Interviewer: The target is the ribonuclease P protein component from Akkermansiaceae: MTRAYEFAKVRSDGASSAGRLLVLSAAALPDPATESRFGIICTKKVGNAVLRNLLRRRIREILRQHGAPLASGYHVVVILRWRAAEADYAHLDKDFRKTLLRLQTQLNAKRTPAPCTA

The starting nanobody, numbered sequentially along its chain, is: EVQLLESGGGEVQPGGSLRLSCAASGFTFSIYSMSWYRQAPGKQREWVSTIKDSGIIQYAESVKGRFTISRDNAKNTLYLQMSSLRAEDTAVYYCARWVPDMPGDPGPRGSVWGQGTLVTVKP

A model of the two together, with the target as the first chain:
């Protein structure tokens, strides 16, 4: 329950990047050294319970493999789109990695010091 | 208990090199992905590099070609060889065994972070 509330807030307040199979959203925490929290949203529109659990398991593994760039300072939400129902692990992995790069660019732009260094 | 201890930081001139080490204890080092992060004063902690248990390596764009991550599973040690150092590389560098913190995840629990080792690049 508490994490569901936090994940809804991230989706509304954070930066987002959308791929074909999933959306990544991240909102900065007040303390950037705080370890990030991750959530997965996979609604019944994506599929039945068996498929949704499979997709969550795959996304958890993808986060373990590629989520390190988001390890500190964020509430992060991975939102499965309906097209994910037909995706295998390799397609989810590739879509995640491309989407993550775009999200990182957005997040780095927000964290970059002022344009004038003087 | 699980511990990570960084060493090898110091002061270096631009263009110089340093090698960081991270001694790991209290867990089976060889089966985990290991990462380096850095944090400059007033900035977000930034991911630098990851080496997976499989040996697959990833780098942040800002360090590709200048930094090399490696591990010695027999010595439970993670390394970061830094070369062509620049002023923007000045930061506290942290070794981490990182896993996502997700509700209800039955996988490995808790990330472990070292205390950090300071790298200062000065003229």

Designer: Every structure here, and every gain, loss or unchanged result, is computed rather than measured.

Interviewer: Would you expect P103E, in CDR3, to help this binder engage the target?

Designer: Yes, it should help. Proline rests against target R3. Glutamate instead forms a salt bridge with target R37 and hydrogen bonds with H75 and the F38 backbone, while binder D105 gains a salt bridge to target R60. These gains apparently outweigh the nearby negative charge of target E6. This candidate becomes the template.

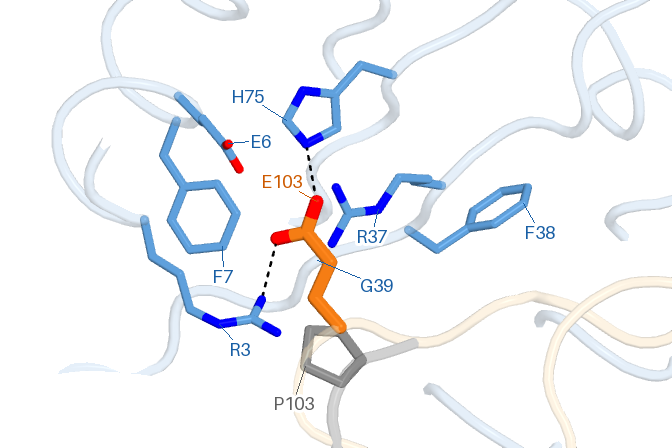
P103E near target R3, E6, R37, F38 and H75, with the old side chain gray, the new one orange and target residues blue. Here and below, any dashes link polar atoms that lie close in one sampled model; a bond that most other predictions lack is treated as absent in the text.

Interviewer: Will the target be bound less tightly after E103L, according to the predictions?

Designer: Yes, less tightly. Leucine keeps the backbone bond to target F38 and touches M1, T2 and F7, but loses R37 and H75. Greasy contacts seem a poor exchange for those polar ones.

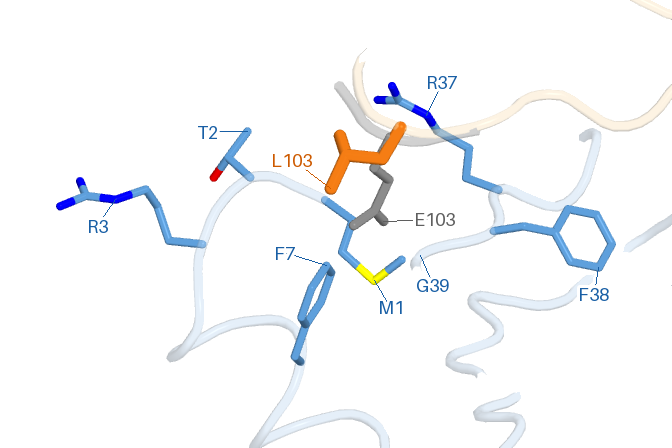
E103L with target M1, T2, F7, R37 and F38.

Interviewer: Is D105N, also in CDR3, worth synthesizing for tighter binding?

Designer: No, it is predicted to bind worse. Neutral asparagine loses the salt bridge to target R60, and binder E103 loses its hydrogen bond to target H75. Since the size hardly changes, charge is probably what matters.

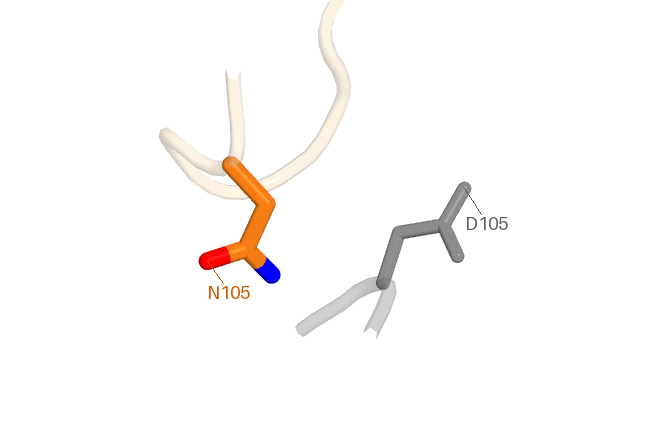
D105N, with the old binder laid onto the new pose and no target residue close enough to draw.

Interviewer: Is the E103H candidate predicted to be a stronger binder?

Designer: No, a weaker one. Histidine hydrogen-bonds to target R37 and H75 but lacks the salt bridge. With proline and leucine also behind glutamate, this position appears to prefer a negative charge.

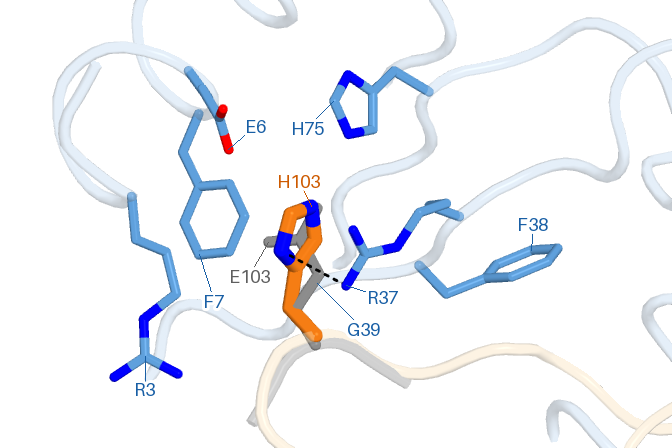
E103H with target F7, R37, F38 and H75.

Interviewer: How does W98M, in CDR3, compare with the template?

Designer: It is predicted to bind far more weakly. Tryptophan lies against target F38, G67, A68 and A71, and slender methionine probably cannot fill that space. No reliable pose emerges, so its contacts are unknown.

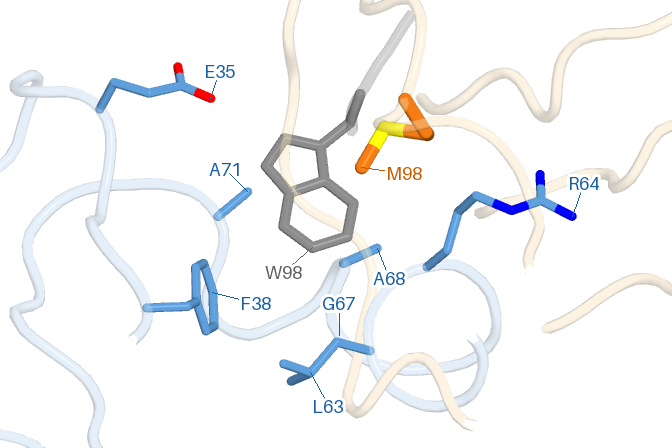
W98M laid onto the earlier pose, with target F38, G67, A68 and A71.

Interviewer: Would you expect D101I, in the same loop, to help engagement?

Designer: Yes, it should help. Aspartate offers only a backbone hydrogen bond to target F38. Isoleucine keeps it and adds packing against target E35 and R37, plausibly along the carbon stretches of those charged side chains. The template now carries D101I/P103E.

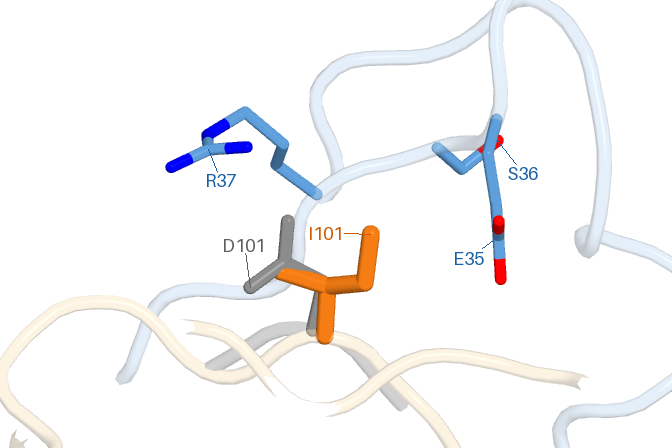
D101I with target E35, S36 and R37.

Interviewer: Is the target expected to be bound less tightly after S35G, in CDR1?

Designer: Yes, far less tightly. Serine only grazes target A68, and glycine makes no lasting contact. Binder Y37 also loses its hydrogen bond to the A68 backbone, and binder I101 leaves target R37. Serine may therefore help position other binder residues.

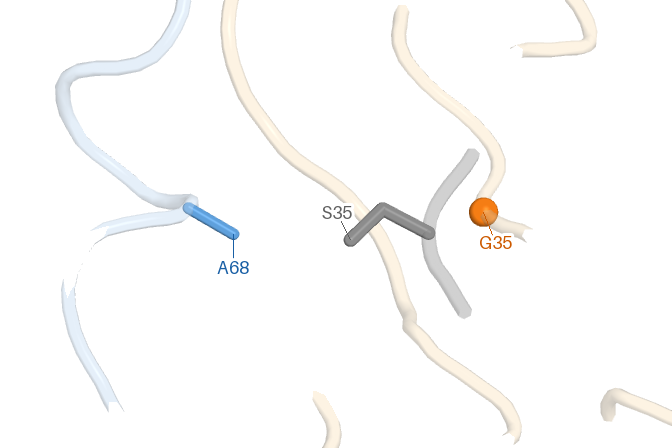
S35G with target A68.

Interviewer: Is G110Y, in CDR3, worth making if I want tighter binding?

Designer: No, its modelled binding is worse. Glycine just brushes target E35, and tyrosine finds no stable partner. The contacts do not explain the loss.

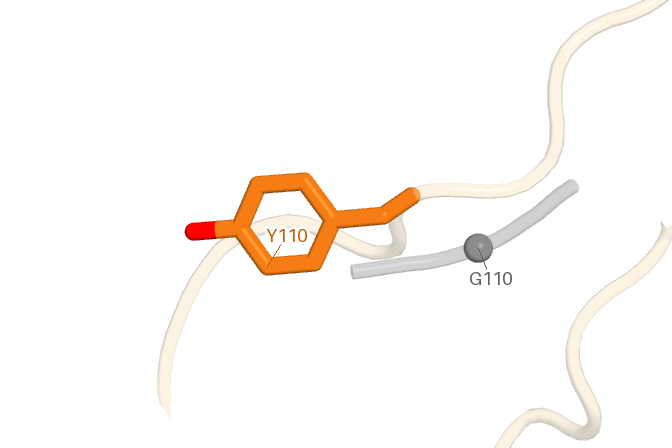
G110Y, with the old binder laid onto the new pose and no target residue near enough to show.

Interviewer: Does M102S, in CDR3, give a stronger predicted binder?

Designer: No, a far weaker one. Methionine reaches among target F38, I40, R60 and L63, whereas serine touches only F38, and binder neighbors I101 and E103 lose contacts too. This largely hydrophobic patch seems to need a long nonpolar side chain.

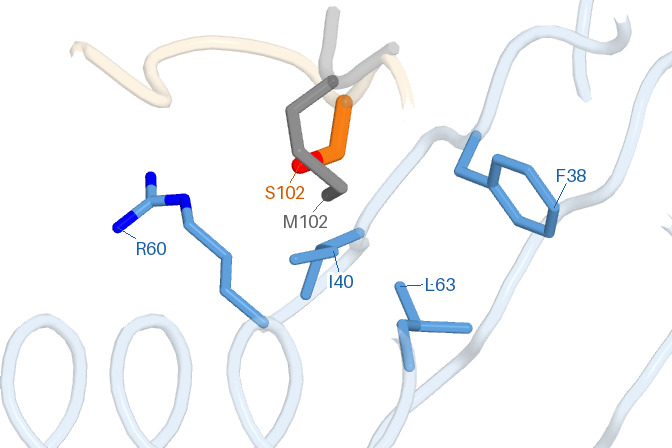
M102S with target F38, I40, R60 and L63.

Interviewer: Describe how S33D, in CDR1, compares with the template.

Designer: Its computed binding is weaker. Serine lightly touches target R64 and Q65. Aspartate gains a salt bridge with R64, but binder K52 loses a hydrogen bond to target H66. The new pairing may not repay the cost of stripping water from a charged group.

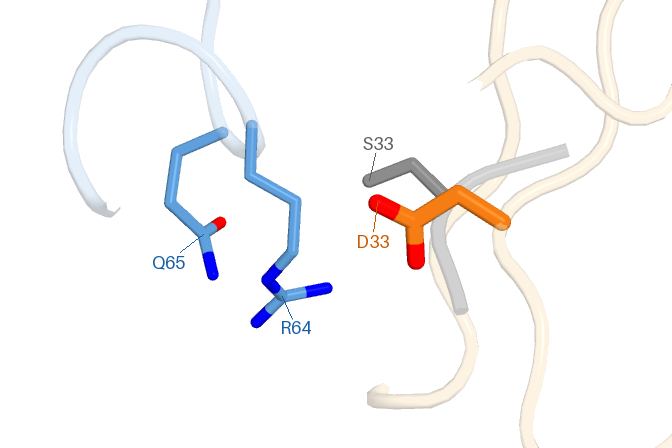
S33D with target R64 and Q65.

Interviewer: Would you expect T50F, in CDR2, to help engagement?

Designer: No, it should hinder it. Threonine's glancing contact with target A68 gives way to equally faint ones with R64 and Q65, and binder K52 again loses its bond to target H66. The ring seems to add bulk without useful packing.

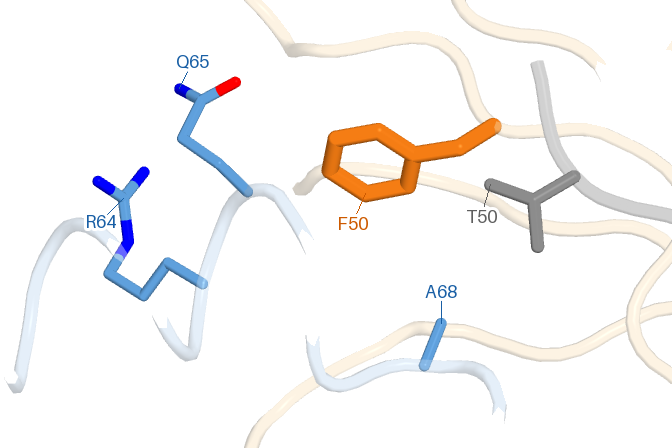
T50F with target R64, Q65 and A68.

Interviewer: Will the predicted hold on the target be looser after S35R?

Designer: Yes, much looser. Arginine turns serine's faint contact with target A68 into packing and bonds to the R64 backbone, but binder K52 and S111 lose hydrogen bonds to target H66 and E35. Together with glycine's result, this suggests the position needs a side chain, but a small one.

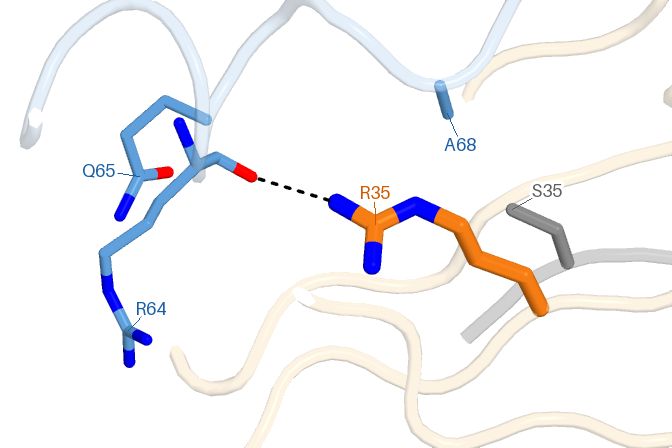
S35R with target R64, Q65 and A68.

Interviewer: Is K52T, in CDR2, worth synthesizing for tighter binding?

Designer: Yes, likely so, as the predicted gain is large. Threonine still sits against target Q65 but gives up lysine's bond to H66. Binder S33 gains a hydrogen bond to the target R64 backbone, while binder S111 loses one to target E35. A short, neutral residue may fit better against this arginine-bearing helix. The replacement joins the template.

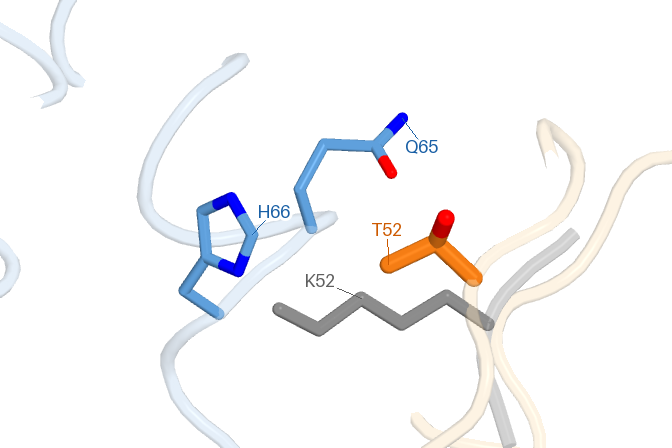
K52T with target Q65 and H66.

Interviewer: Is S33R expected to make a stronger binder?

Designer: No, a much weaker one. Arginine bonds to target Q65, but loses serine's bond to the R64 backbone and brings a like charge near R64. Binder T52, D53 and W98 each lose a contact. Repulsion and crowding probably outweigh the hydrogen bonds gained elsewhere.

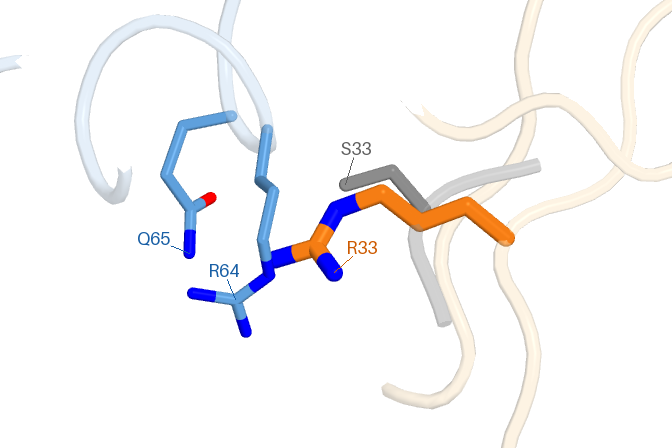
S33R with target R64 and Q65.

Interviewer: How does D53Q, in CDR2, compare with the template?

Designer: It is predicted to bind about as well. Aspartate's salt bridge to target R64 and hydrogen bond to Q65 give way to packing against Q65. Binder S33 and W98 lose bonds to the target backbone, while binder S33 and I56 gain packing against target Q65 and H66. These changes may cancel out, and the template keeps D53.

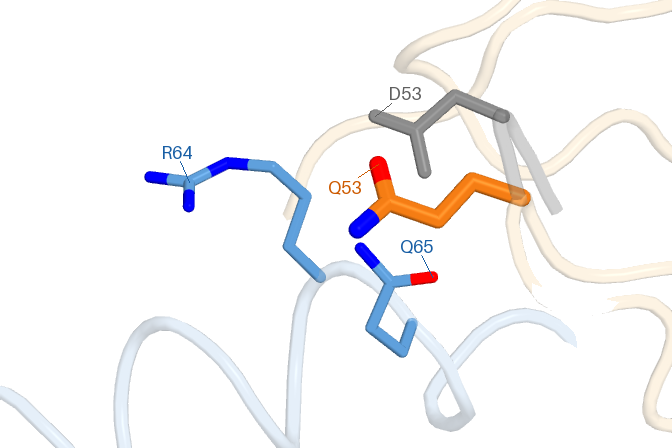
D53Q with target R64 and Q65.

Interviewer: Would you expect S33D to help now that the template has T52?

Designer: No, it should hinder engagement greatly. Serine's bond to the target R64 backbone disappears, and aspartate only skims R64, this time without a salt bridge. Binder T52 and D53 lose contacts with target Q65, and binder Y37 its packing against target A68. Small, neutral serine seems to suit this spot better than either charge.

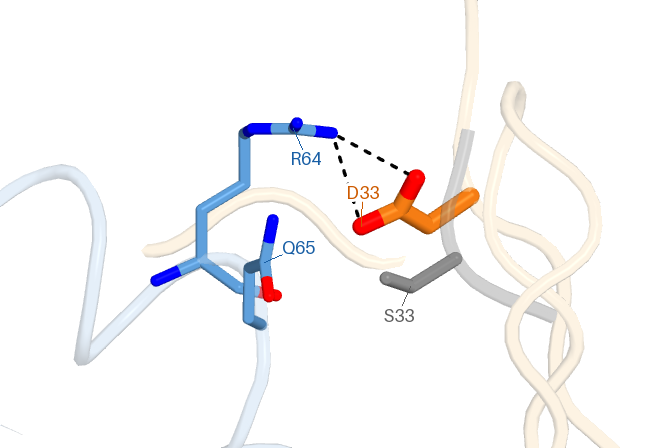
S33D with target R64 and Q65.

Interviewer: Is the target predicted to be bound less tightly after W98H?

Designer: Yes, far less tightly. In this template, tryptophan spans target F38, R64, G67, A68 and A71 and hydrogen-bonds to the L63 and R64 backbone. The histidine candidate cannot be placed with confidence. As with methionine, the likely problem is the loss of the broad double ring.

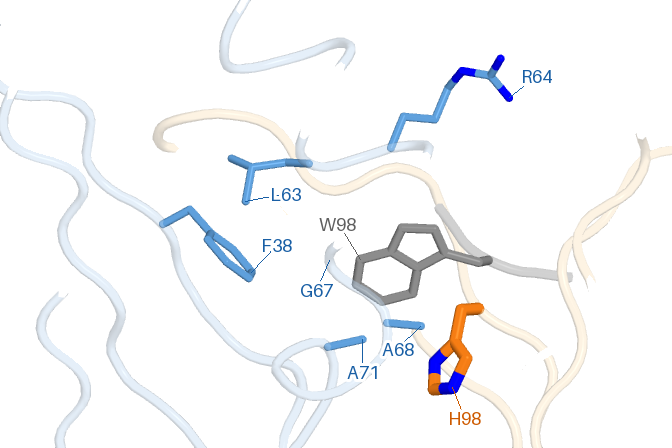
W98H laid onto the earlier pose, with target F38, L63, R64, G67, A68 and A71.

Interviewer: Is P100H, in CDR3, worth making for tighter binding?

Designer: No, it is expected to bind far worse. Histidine touches target F38, L63 and R64 just as proline does. Binder M102 gains contact with target G39, and binder W113 leaves target A71. Those shifts hardly explain so large a drop, though proline's rigidity may help shape the loop.

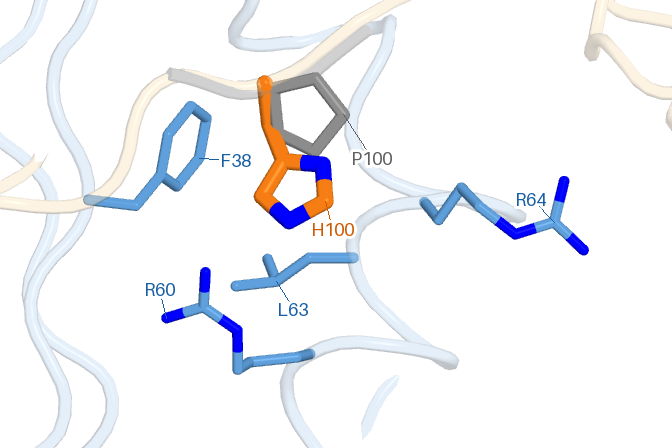
P100H with target F38, R60, L63 and R64.

Interviewer: Which candidate ranks best overall?

Designer: K52T/D101I/P103E, predicted to bind far better than the start, with a confidently modelled interface: EVQLLESGGGEVQPGGSLRLSCAASGFTFSIYSMSWYRQAPGKQREWVSTITDSGIIQYAESVKGRFTISRDNAKNTLYLQMSSLRAEDTAVYYCARWVPIMEGDPGPRGSVWGQGTLVTVKP

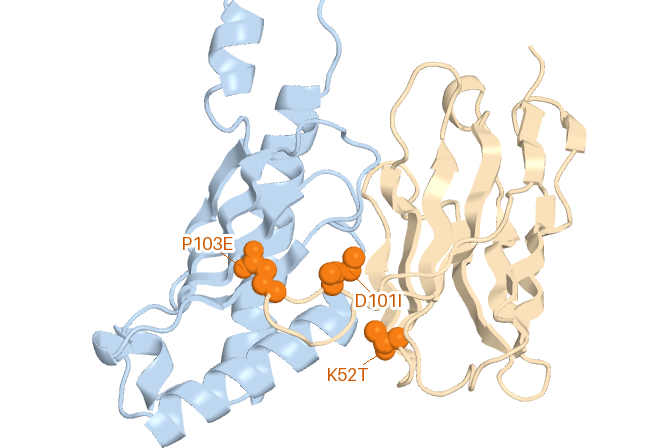
The whole final complex, with the target pale blue, the binder pale orange and the K52T/D101I/P103E side chains as orange spheres.

Interviewer: What does this target want from a binder?

Designer: The predictions favor a hydrophobic CDR3 core around target F38 and L63, made of a broad aromatic at binder 98, proline at 100 and a long nonpolar chain at 102. Binder I101 and E103 pair with the target F38 backbone, with isoleucine adding packing against target E35. Acids are favored at binder 103 and 105, facing target H75 and R60, although the earlier salt bridge to target R37 is absent from the final model.

Along the target helix around R64 to A68, the predictions favor small, neutral, polar residues: serine at binder 33 and 35, and threonine at 50 and 52. Framework Y37 and W47 also cover target A68, though neither is varied here. The replacements to avoid are those that shrink the core, put a charge at binder 33, remove the side chain at 35, or add bulk at 35, 50, 100 or 110. A new salt bridge or hydrogen bond can come with weaker predicted binding, so it has to be weighed against what the rest of the interface loses.